Engineer: How does a nanobody grip a surface where greasy side chains lie among carboxylates? The target is VapC, a tRNA(fMet)-specific endonuclease from Halobacteria.

Target sequence: MKLLETSFLVDYLNEQPYTIEYLEANAQAEYAISTITLYEVYAGAIRSTASGETIETITDAIAWADVVAFDESAAREAADIRAALLDRGSSIPAPDILNTGVARSLGCELIATDEHFAEIPQLNTHNPRDSHS

Starting nanobody: QVQLQESGGGLVQAGGSLRLSCTTSGFTFGIAAVSWFRQAPGEEREFVGAITWRSGSTDYADSVKGRFTISRDNAKNTFYLQMNSLKTEDTAVYYCAAGSGIRYRQAESFRYWGQGTQVTVSS

Folding the sequences together gives this model.
């Protein structure tokens, strides 16, 4: 299962071509979106002046993915991740840490574009902009 | 690959009606709304109206509100534009477009387009 991080989801909702290319190339995968990411996207939609940027339209646009909660298991994983990052002197925004906790608790590959996610211990990450090997 | 095909265009007298169809095929990510646009010669594409795929919520340009109605047939993957009380100003090529619908009024926000169908309204 692949967890779509907030930066990827925002780009997808903004019609960025690389996002559709990735999803179509991996059409057989199971996709998830965390409630942390949904909170961030919904909060932006509520403040938006764009006619189509509503919770209703966003929910329709992501209907192909599973919504996964930030639960107690994710909270324990996020706490461990935060502690490990502090021990290394790394600084990563709190919502990103919470999302990595969800991904690690479920054994998901995290799909994200920010390079700082590669610093997270015991987490598989993939940047779909880095498709060259 | 998503494909869209418009049909139902033609010549009609002012005050008349036409119904356009937009048939969709192929499934892909990022399709949650259909918008209708129109383009008269020498003009940019103009928003006409939109419908969301799952909820069926609609919105319309002020110039067509009360005259045009968008509907859908989920079983046929087809969207309709019912155009009533047509005016000569409604003469244009009509396009359907599909995408996420986040910016459904903006033509540049859509990746998938039909080839268009001509509507000509004579006085």
């Amino acid at each position: 299962m692949k967890l779509l991080e907030t930066s990827f989801l925002v780009d997808y909702l903004n019609e960025q071509p690389y996002t559709i290319e990735y999803l179509e190339a991996n059409a057989q995968a199971e996709y998830a979106i965390s409630t942390i990411t949904l909170y961030e996207v919904y909060a932006g939609a509520i403040r938006s002046t764009a006619s189509g940027e509503t919770i209703e339209t966003i929910t329709d646009a992501i209907a192909w993915a599973d919504v996964v909660a930030f639960d107690e298991s994710a909270a324990r994983e996020a706490a461990d991740i935060r502690a490990a990052l502090l021990d290394r002197g790394s600084s990563i925004p709190a919502p990103d840490i919470l999302n990595t906790g969800v991904a690690r608790s479920l054994g998901c590959e995290l799909i994200a574009t920010d390079e700082h996610f590669a610093e997270i211990p015991q987490l598989n990450t993939h940047n779909p902009r880095d498709s060259h090997s | 690959q998503v494909q869209l095909q418009e049909s139902g265009g033609g010549l009609v007298q002012a005050g008349g009606s036409l119904r356009l169809s937009c048939t969709t095929s192929g499934f892909t990510f990022g399709i949650a709304a259909v918008s209708w646009f129109r383009q008269a010669p020498g003009e940019e594409r103009e928003f006409v109206g939109a419908i969301t795929w799952r909820s069926g919520s609609t919105d319309y340009a002020d110039s067509v509100k009360g005259r045009f109605t968008i509907s859908r047939d989920n079983a046929k993957n087809t969207f309709y534009l019912q155009m009533n009380s047509l005016k000569t100003e409604d003469t244009a090529v009509y396009y359907c477009a599909a995408g996420s619908g986040i910016r459904y009024r903006q033509a540049e926000s859509f990746r998938y387009w039909g080839q268009g169908t001509q509507v000509t309204v004579s006085s």

Analyst: It has to cover nonpolar patches on helices and loops while leaving acidic groups either water or a polar partner. All structures and outcomes here are computed predictions, not measurements. Each variant is built on and compared with the template, the best design so far. Numbering is sequential along each chain, not by an antibody scheme.

Engineer: What does G30R+S55R do?

Analyst: The binder's Gly30 lies in CDR1 and Ser55 in CDR2, but their contacts are unknown because the starting design cannot be placed reliably. Predicted binding is reduced. Placement stays uncertain, so extra positive charge here seems insufficient, even against an acidic site.

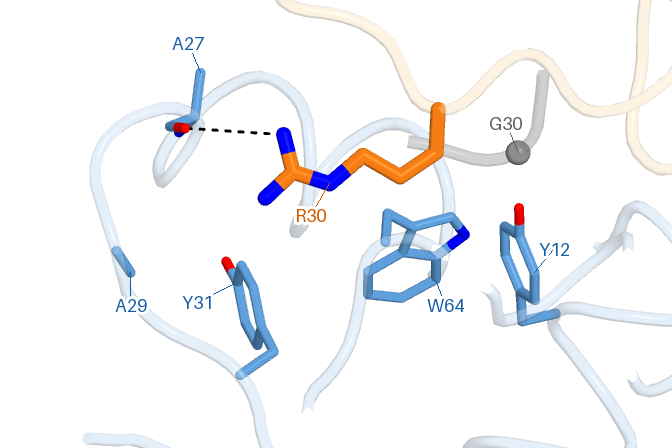
G30R near target Tyr12, Ala27 and Trp64, with the old binder laid onto the new pose, the old side chain gray, the new one orange and target residues blue. Each close-up shows one of several predicted models, with close polar atoms joined by dashes; a bond that most other predictions lack is treated as absent in the text.

Engineer: And I102F+R103L, in CDR3?

Analyst: Neither original residue has assignable contacts, and the variant is a poorer predicted binder. It adds a ring and removes a charge, but without a trustworthy pose neither change can be singled out.

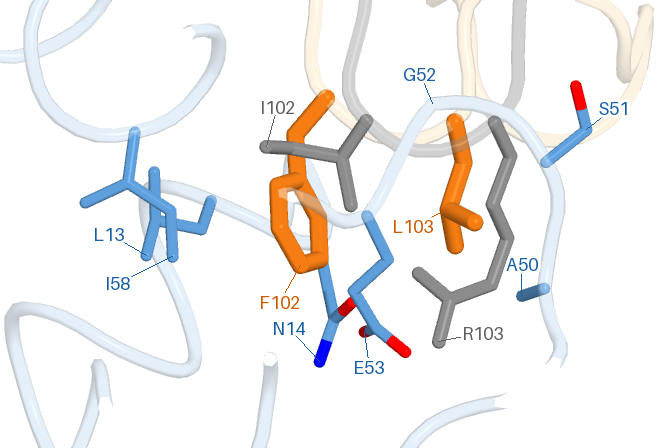
I102F+R103L with target Leu13, Asn14, Glu53 and Ile58.

Engineer: What about G30L+S100P?

Analyst: The binder's Gly30 and its CDR3 residue Ser100 have no defined partners. Predicted binding is essentially unchanged, and the template stays. Both substitutions restrict the backbone, yet no clear docking emerges.

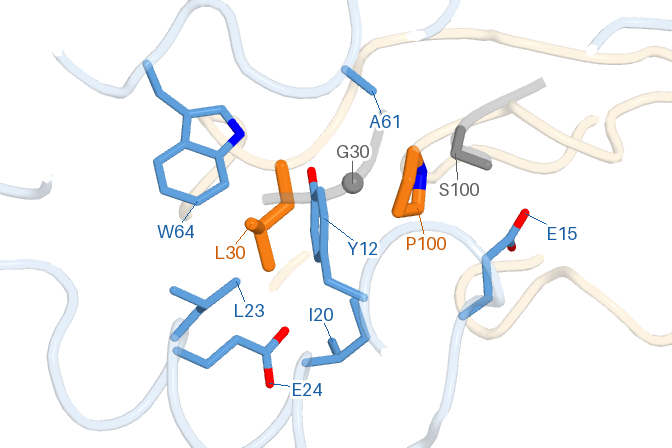
G30L+S100P with target Tyr12, Glu15, Leu23 and Trp64.

Engineer: How does I102M fare alone?

Analyst: It replaces the binder's branched Ile102, still unplaced, with a flexible side chain. Predicted binding is reduced, and the geometry is too uncertain to say why.

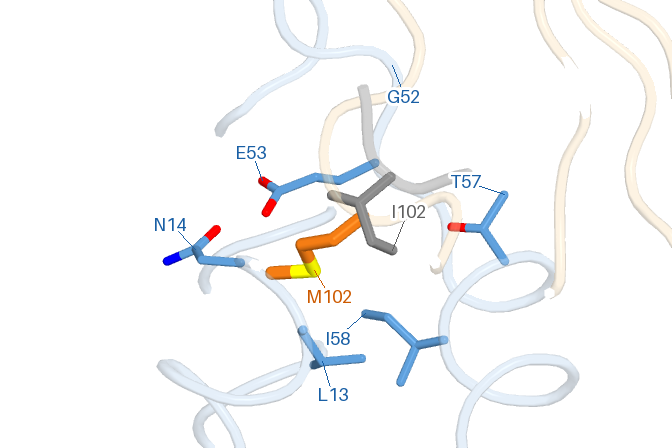
I102M beside target Leu13, Thr57 and Ile58.

Engineer: And A32E, in CDR1?

Analyst: The binder's Ala32 likewise has no known partner. This is a poorer predicted binder. Repulsion from the acidic target is conceivable, but no dependable pose supports that.

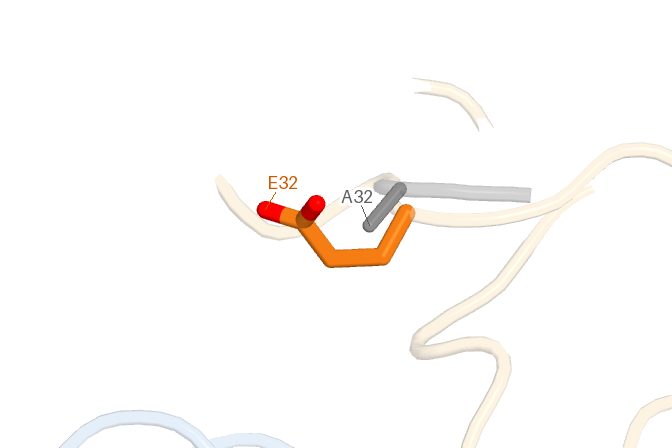
A32E, with the old binder laid onto the new pose and no target residue close enough to draw.

Engineer: What happens with R111Y?

Analyst: The binder's Arg111 sits late in CDR3, its contacts unresolved. Predicted binding is greatly improved, and this becomes the template. The complex now has a credible pose: Tyr111 rests against target Pro17 and Ile20, and its backbone hydrogen-bonds to target Glu15. An aromatic ring probably covers that nonpolar patch better than a flexible, charged arginine.

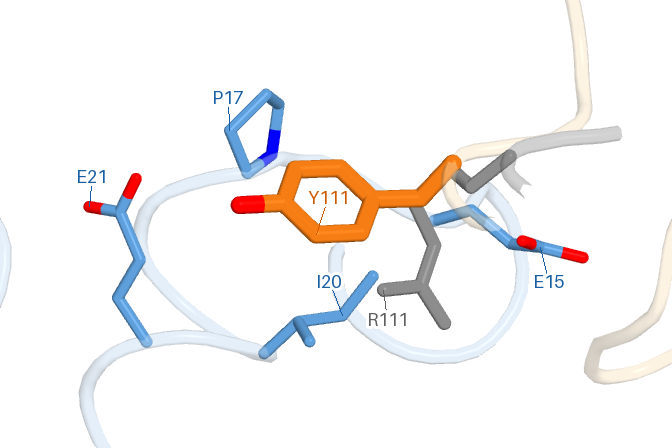
R111Y with target Glu15, Pro17, Ile20 and Glu21.

Engineer: What about S100I+R103N?

Analyst: In the template, Ser100 touches target Leu13 and hydrogen-bonds to its backbone, while its own backbone bonds to target Glu15. The binder's Arg103 hydrogen-bonds to target Asn14 and forms a salt bridge with Glu53. The variant is a far poorer predicted binder and loses its reliable placement. Isoleucine lacks the hydroxyl and asparagine the charge, so either loss could be responsible.

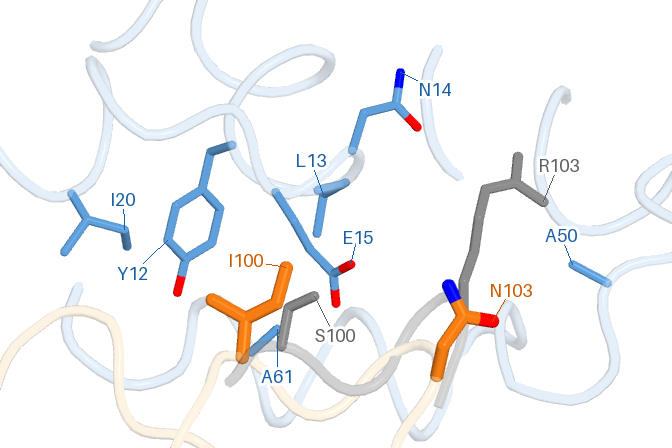
S100I+R103N with target Leu13, Asn14 and Glu15.

Engineer: And G30L+S100N?

Analyst: The backbone of binder Gly30 hydrogen-bonds to target Tyr12, and Ser100 holds target Leu13 and Glu15. Predicted binding is improved, so both substitutions enter the template. Leu30 nestles among target Tyr12, Ile20, Leu23 and Trp64. Asn100 hydrogen-bonds to the backbone of target Tyr12, lies against Tyr12, Leu13 and Glu15, and keeps the backbone bond to Glu15. Meanwhile, binder Phe29 leaves target Leu23 and Tyr31, and binder Ala32 leaves target Asp60. Nonpolar burial and a snug polar fit may both help, but their shares cannot be separated.

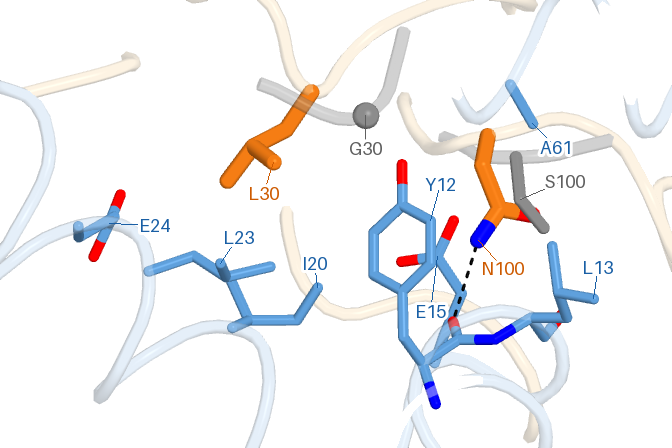
G30L+S100N with target Tyr12, Leu13, Glu15, Ile20 and Leu23.

Engineer: What does N100M do?

Analyst: It replaces the asparagine bonded to target Tyr12 and Glu15. Predicted binding is sharply reduced. Met100 touches target Tyr12, Glu15 and Ile20, but both hydrogen bonds disappear, as does the contact of binder Arg54 with target Asp60. Nonpolar contact apparently cannot replace those bonds.

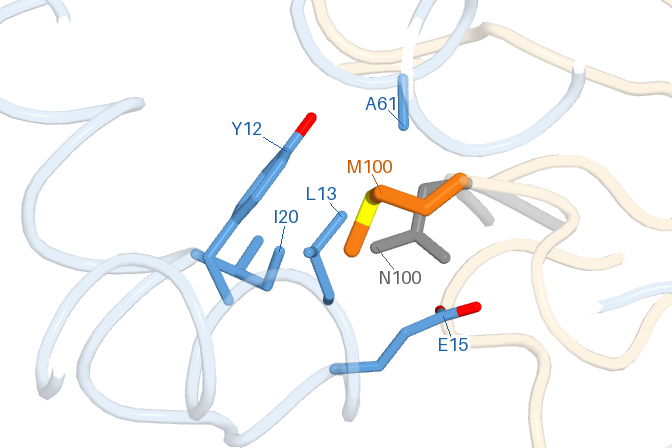
N100M with target Tyr12, Glu15 and Ile20.

Engineer: And N100Y?

Analyst: The same asparagine, fitted against target Tyr12, Leu13 and Glu15, gives way to a ring. The result is a much poorer predicted binder with no settled orientation. Tyrosine can hydrogen-bond, but is probably too long and bulky to do so here.

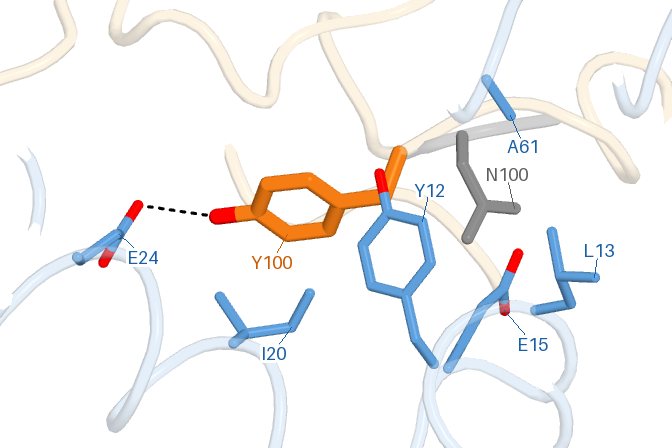
N100Y with target Tyr12, Leu13, Glu15 and Ala61.

Engineer: How about F29E+A98V?

Analyst: Phe29 in CDR1 leans on target Ala27 and Trp64, while Ala98 in CDR3 has no persistent target contact. Predicted binding is reduced. Glu29 only grazes target Trp64, and Val98 just brushes target Glu15. Binder Phe27 gains contact with target Leu23 and Glu24, while binder Tyr112 stops resting on Glu24. Losing the aromatic contact is a plausible cause, though the valine may contribute.

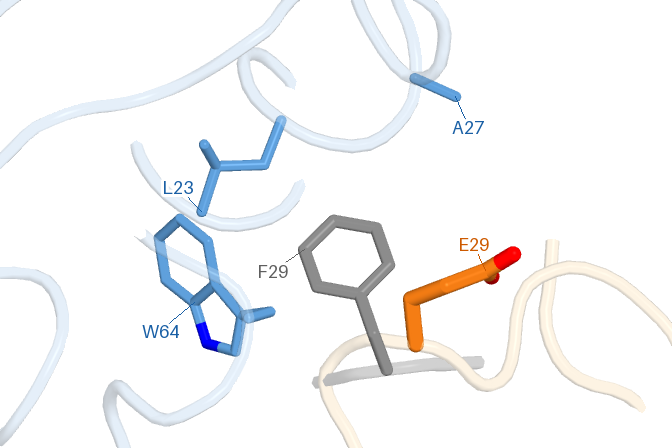
F29E with target Leu23, Ala27 and Trp64.

Engineer: What about A98D by itself?

Analyst: The binder's Ala98 has no lasting target contact to lose. Predicted binding is greatly reduced, and the docking becomes uncertain. Contacts do not explain this, although a carboxylate might disturb the base of CDR3 or repel target Glu15.

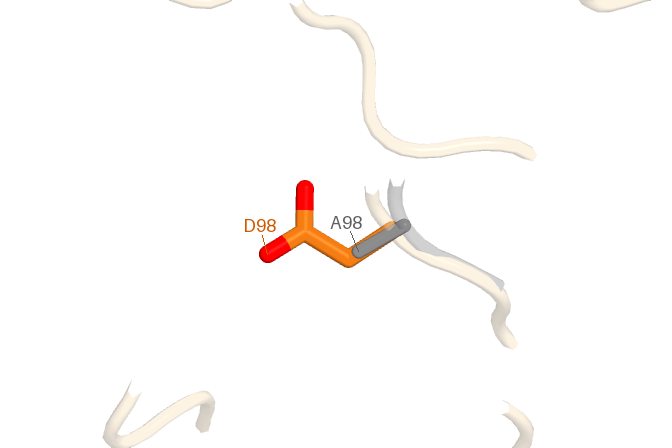
A98D, with the variant laid onto the earlier design's pose and no target residue near enough to draw.

Engineer: And N100P+R103N?

Analyst: The binder's Asn100 bonds to target Tyr12 and Glu15, and its Arg103 to target Asn14 and Glu53. This variant is a far poorer predicted binder. Pro100 still lies against target Tyr12, Leu13 and Glu15, but without hydrogen bonds, and Asn103 only skims target Asn14 and Ala50. Binder Phe27, Ala32 and Arg54 gain contacts with target Glu24, Ala61 and Ala63, respectively. The lost polar bonds probably outweigh these, though blame cannot be divided. Proline's earlier appearance in a neutral pair may reflect a starting design with no settled interface to lose.

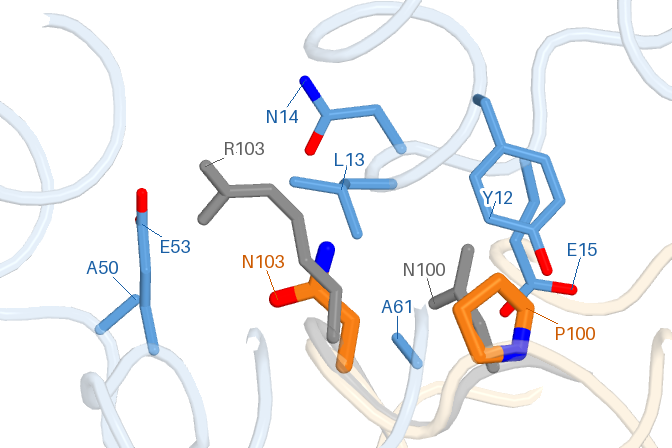
N100P+R103N with target Tyr12, Asn14, Glu15 and Glu53.

Engineer: What does W53R do?

Analyst: Trp53 in CDR2 makes no consistent contact with the target. The variant is a better predicted binder and becomes the template. Arg53 has no regular partner either, but binder Phe27 now meets target Glu24, and binder Tyr104 hydrogen-bonds to target Ser51. The effect looks indirect, perhaps a loop adjustment or long-range attraction to the acidic surface.

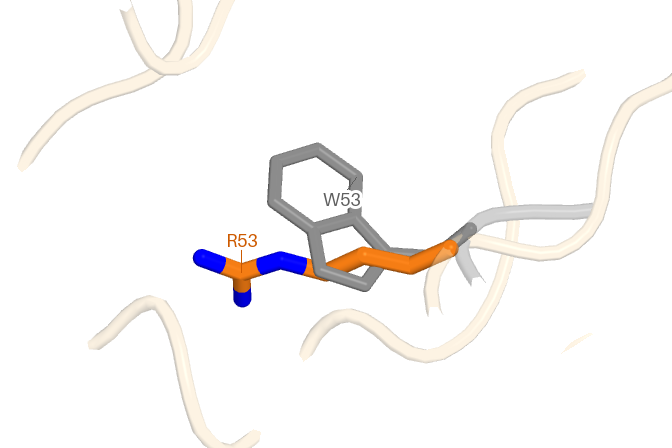
W53R, with no target residue close enough to draw.

Engineer: And L30D+G99F?

Analyst: In this template, Leu30 sits against target Leu23, and Gly99 in CDR3 lightly contacts target Glu15. Predicted binding is greatly reduced, with no reliable placement. Aspartate may be costly beside a nonpolar patch, phenylalanine may crowd the loop, or both.

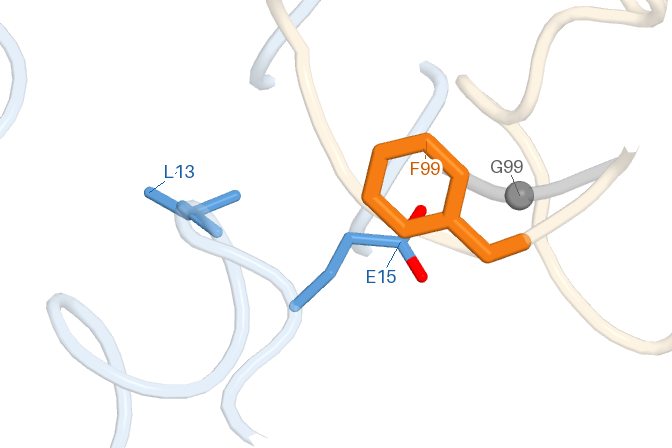
G99F near target Leu13 and Glu15, with the variant laid onto the earlier design's pose.

Engineer: Which design comes out best overall?

Analyst: The one carrying G30L+W53R+S100N+R111Y. It is a far better predicted binder than the start, with moderate confidence in its modelled interface.

Its sequence: QVQLQESGGGLVQAGGSLRLSCTTSGFTFLIAAVSWFRQAPGEEREFVGAITRRSGSTDYADSVKGRFTISRDNAKNTFYLQMNSLKTEDTAVYYCAAGNGIRYRQAESFYYWGQGTQVTVSS

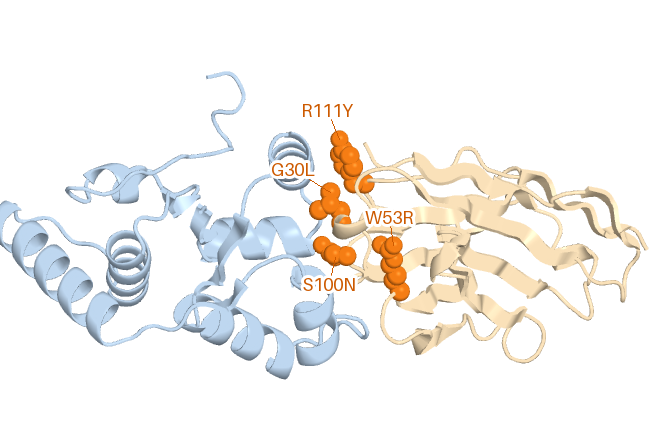
The whole final complex, with the target pale blue, the binder pale orange and side chains that differ from the start as orange spheres.

Engineer: So what does this target want from a binder?

Analyst: The predictions favor an interface led by CDR3. The clearest evidence supports an aromatic ring at binder position 111 and a compact hydrogen-bonding side chain at 100. In the final model, Tyr111 covers target Pro17 and Ile20 and bonds to Glu21, while Asn100 bonds to target Tyr12 and Glu15.

The modelled contacts also suggest keeping Ile102 against target Leu13, Glu53, Thr57 and Ile58, Tyr104 bonded to target Ser51, and Tyr112 against target Ile20 and Glu24. In CDR1, nonpolar Phe27, Phe29 and Leu30 cover the target patch around Leu23, Ala27 and Trp64. Binder Arg103 and Arg54 form salt bridges with target Glu53 and Asp60, respectively, and arginine is favored over tryptophan at binder position 53 without a direct partner.

The predictions disfavor methionine or tyrosine at binder position 100 and aspartate at 98. Less directly, because the evidence comes from paired substitutions, they argue against acids at 29 or 30, bulk at 99, and giving up Arg103.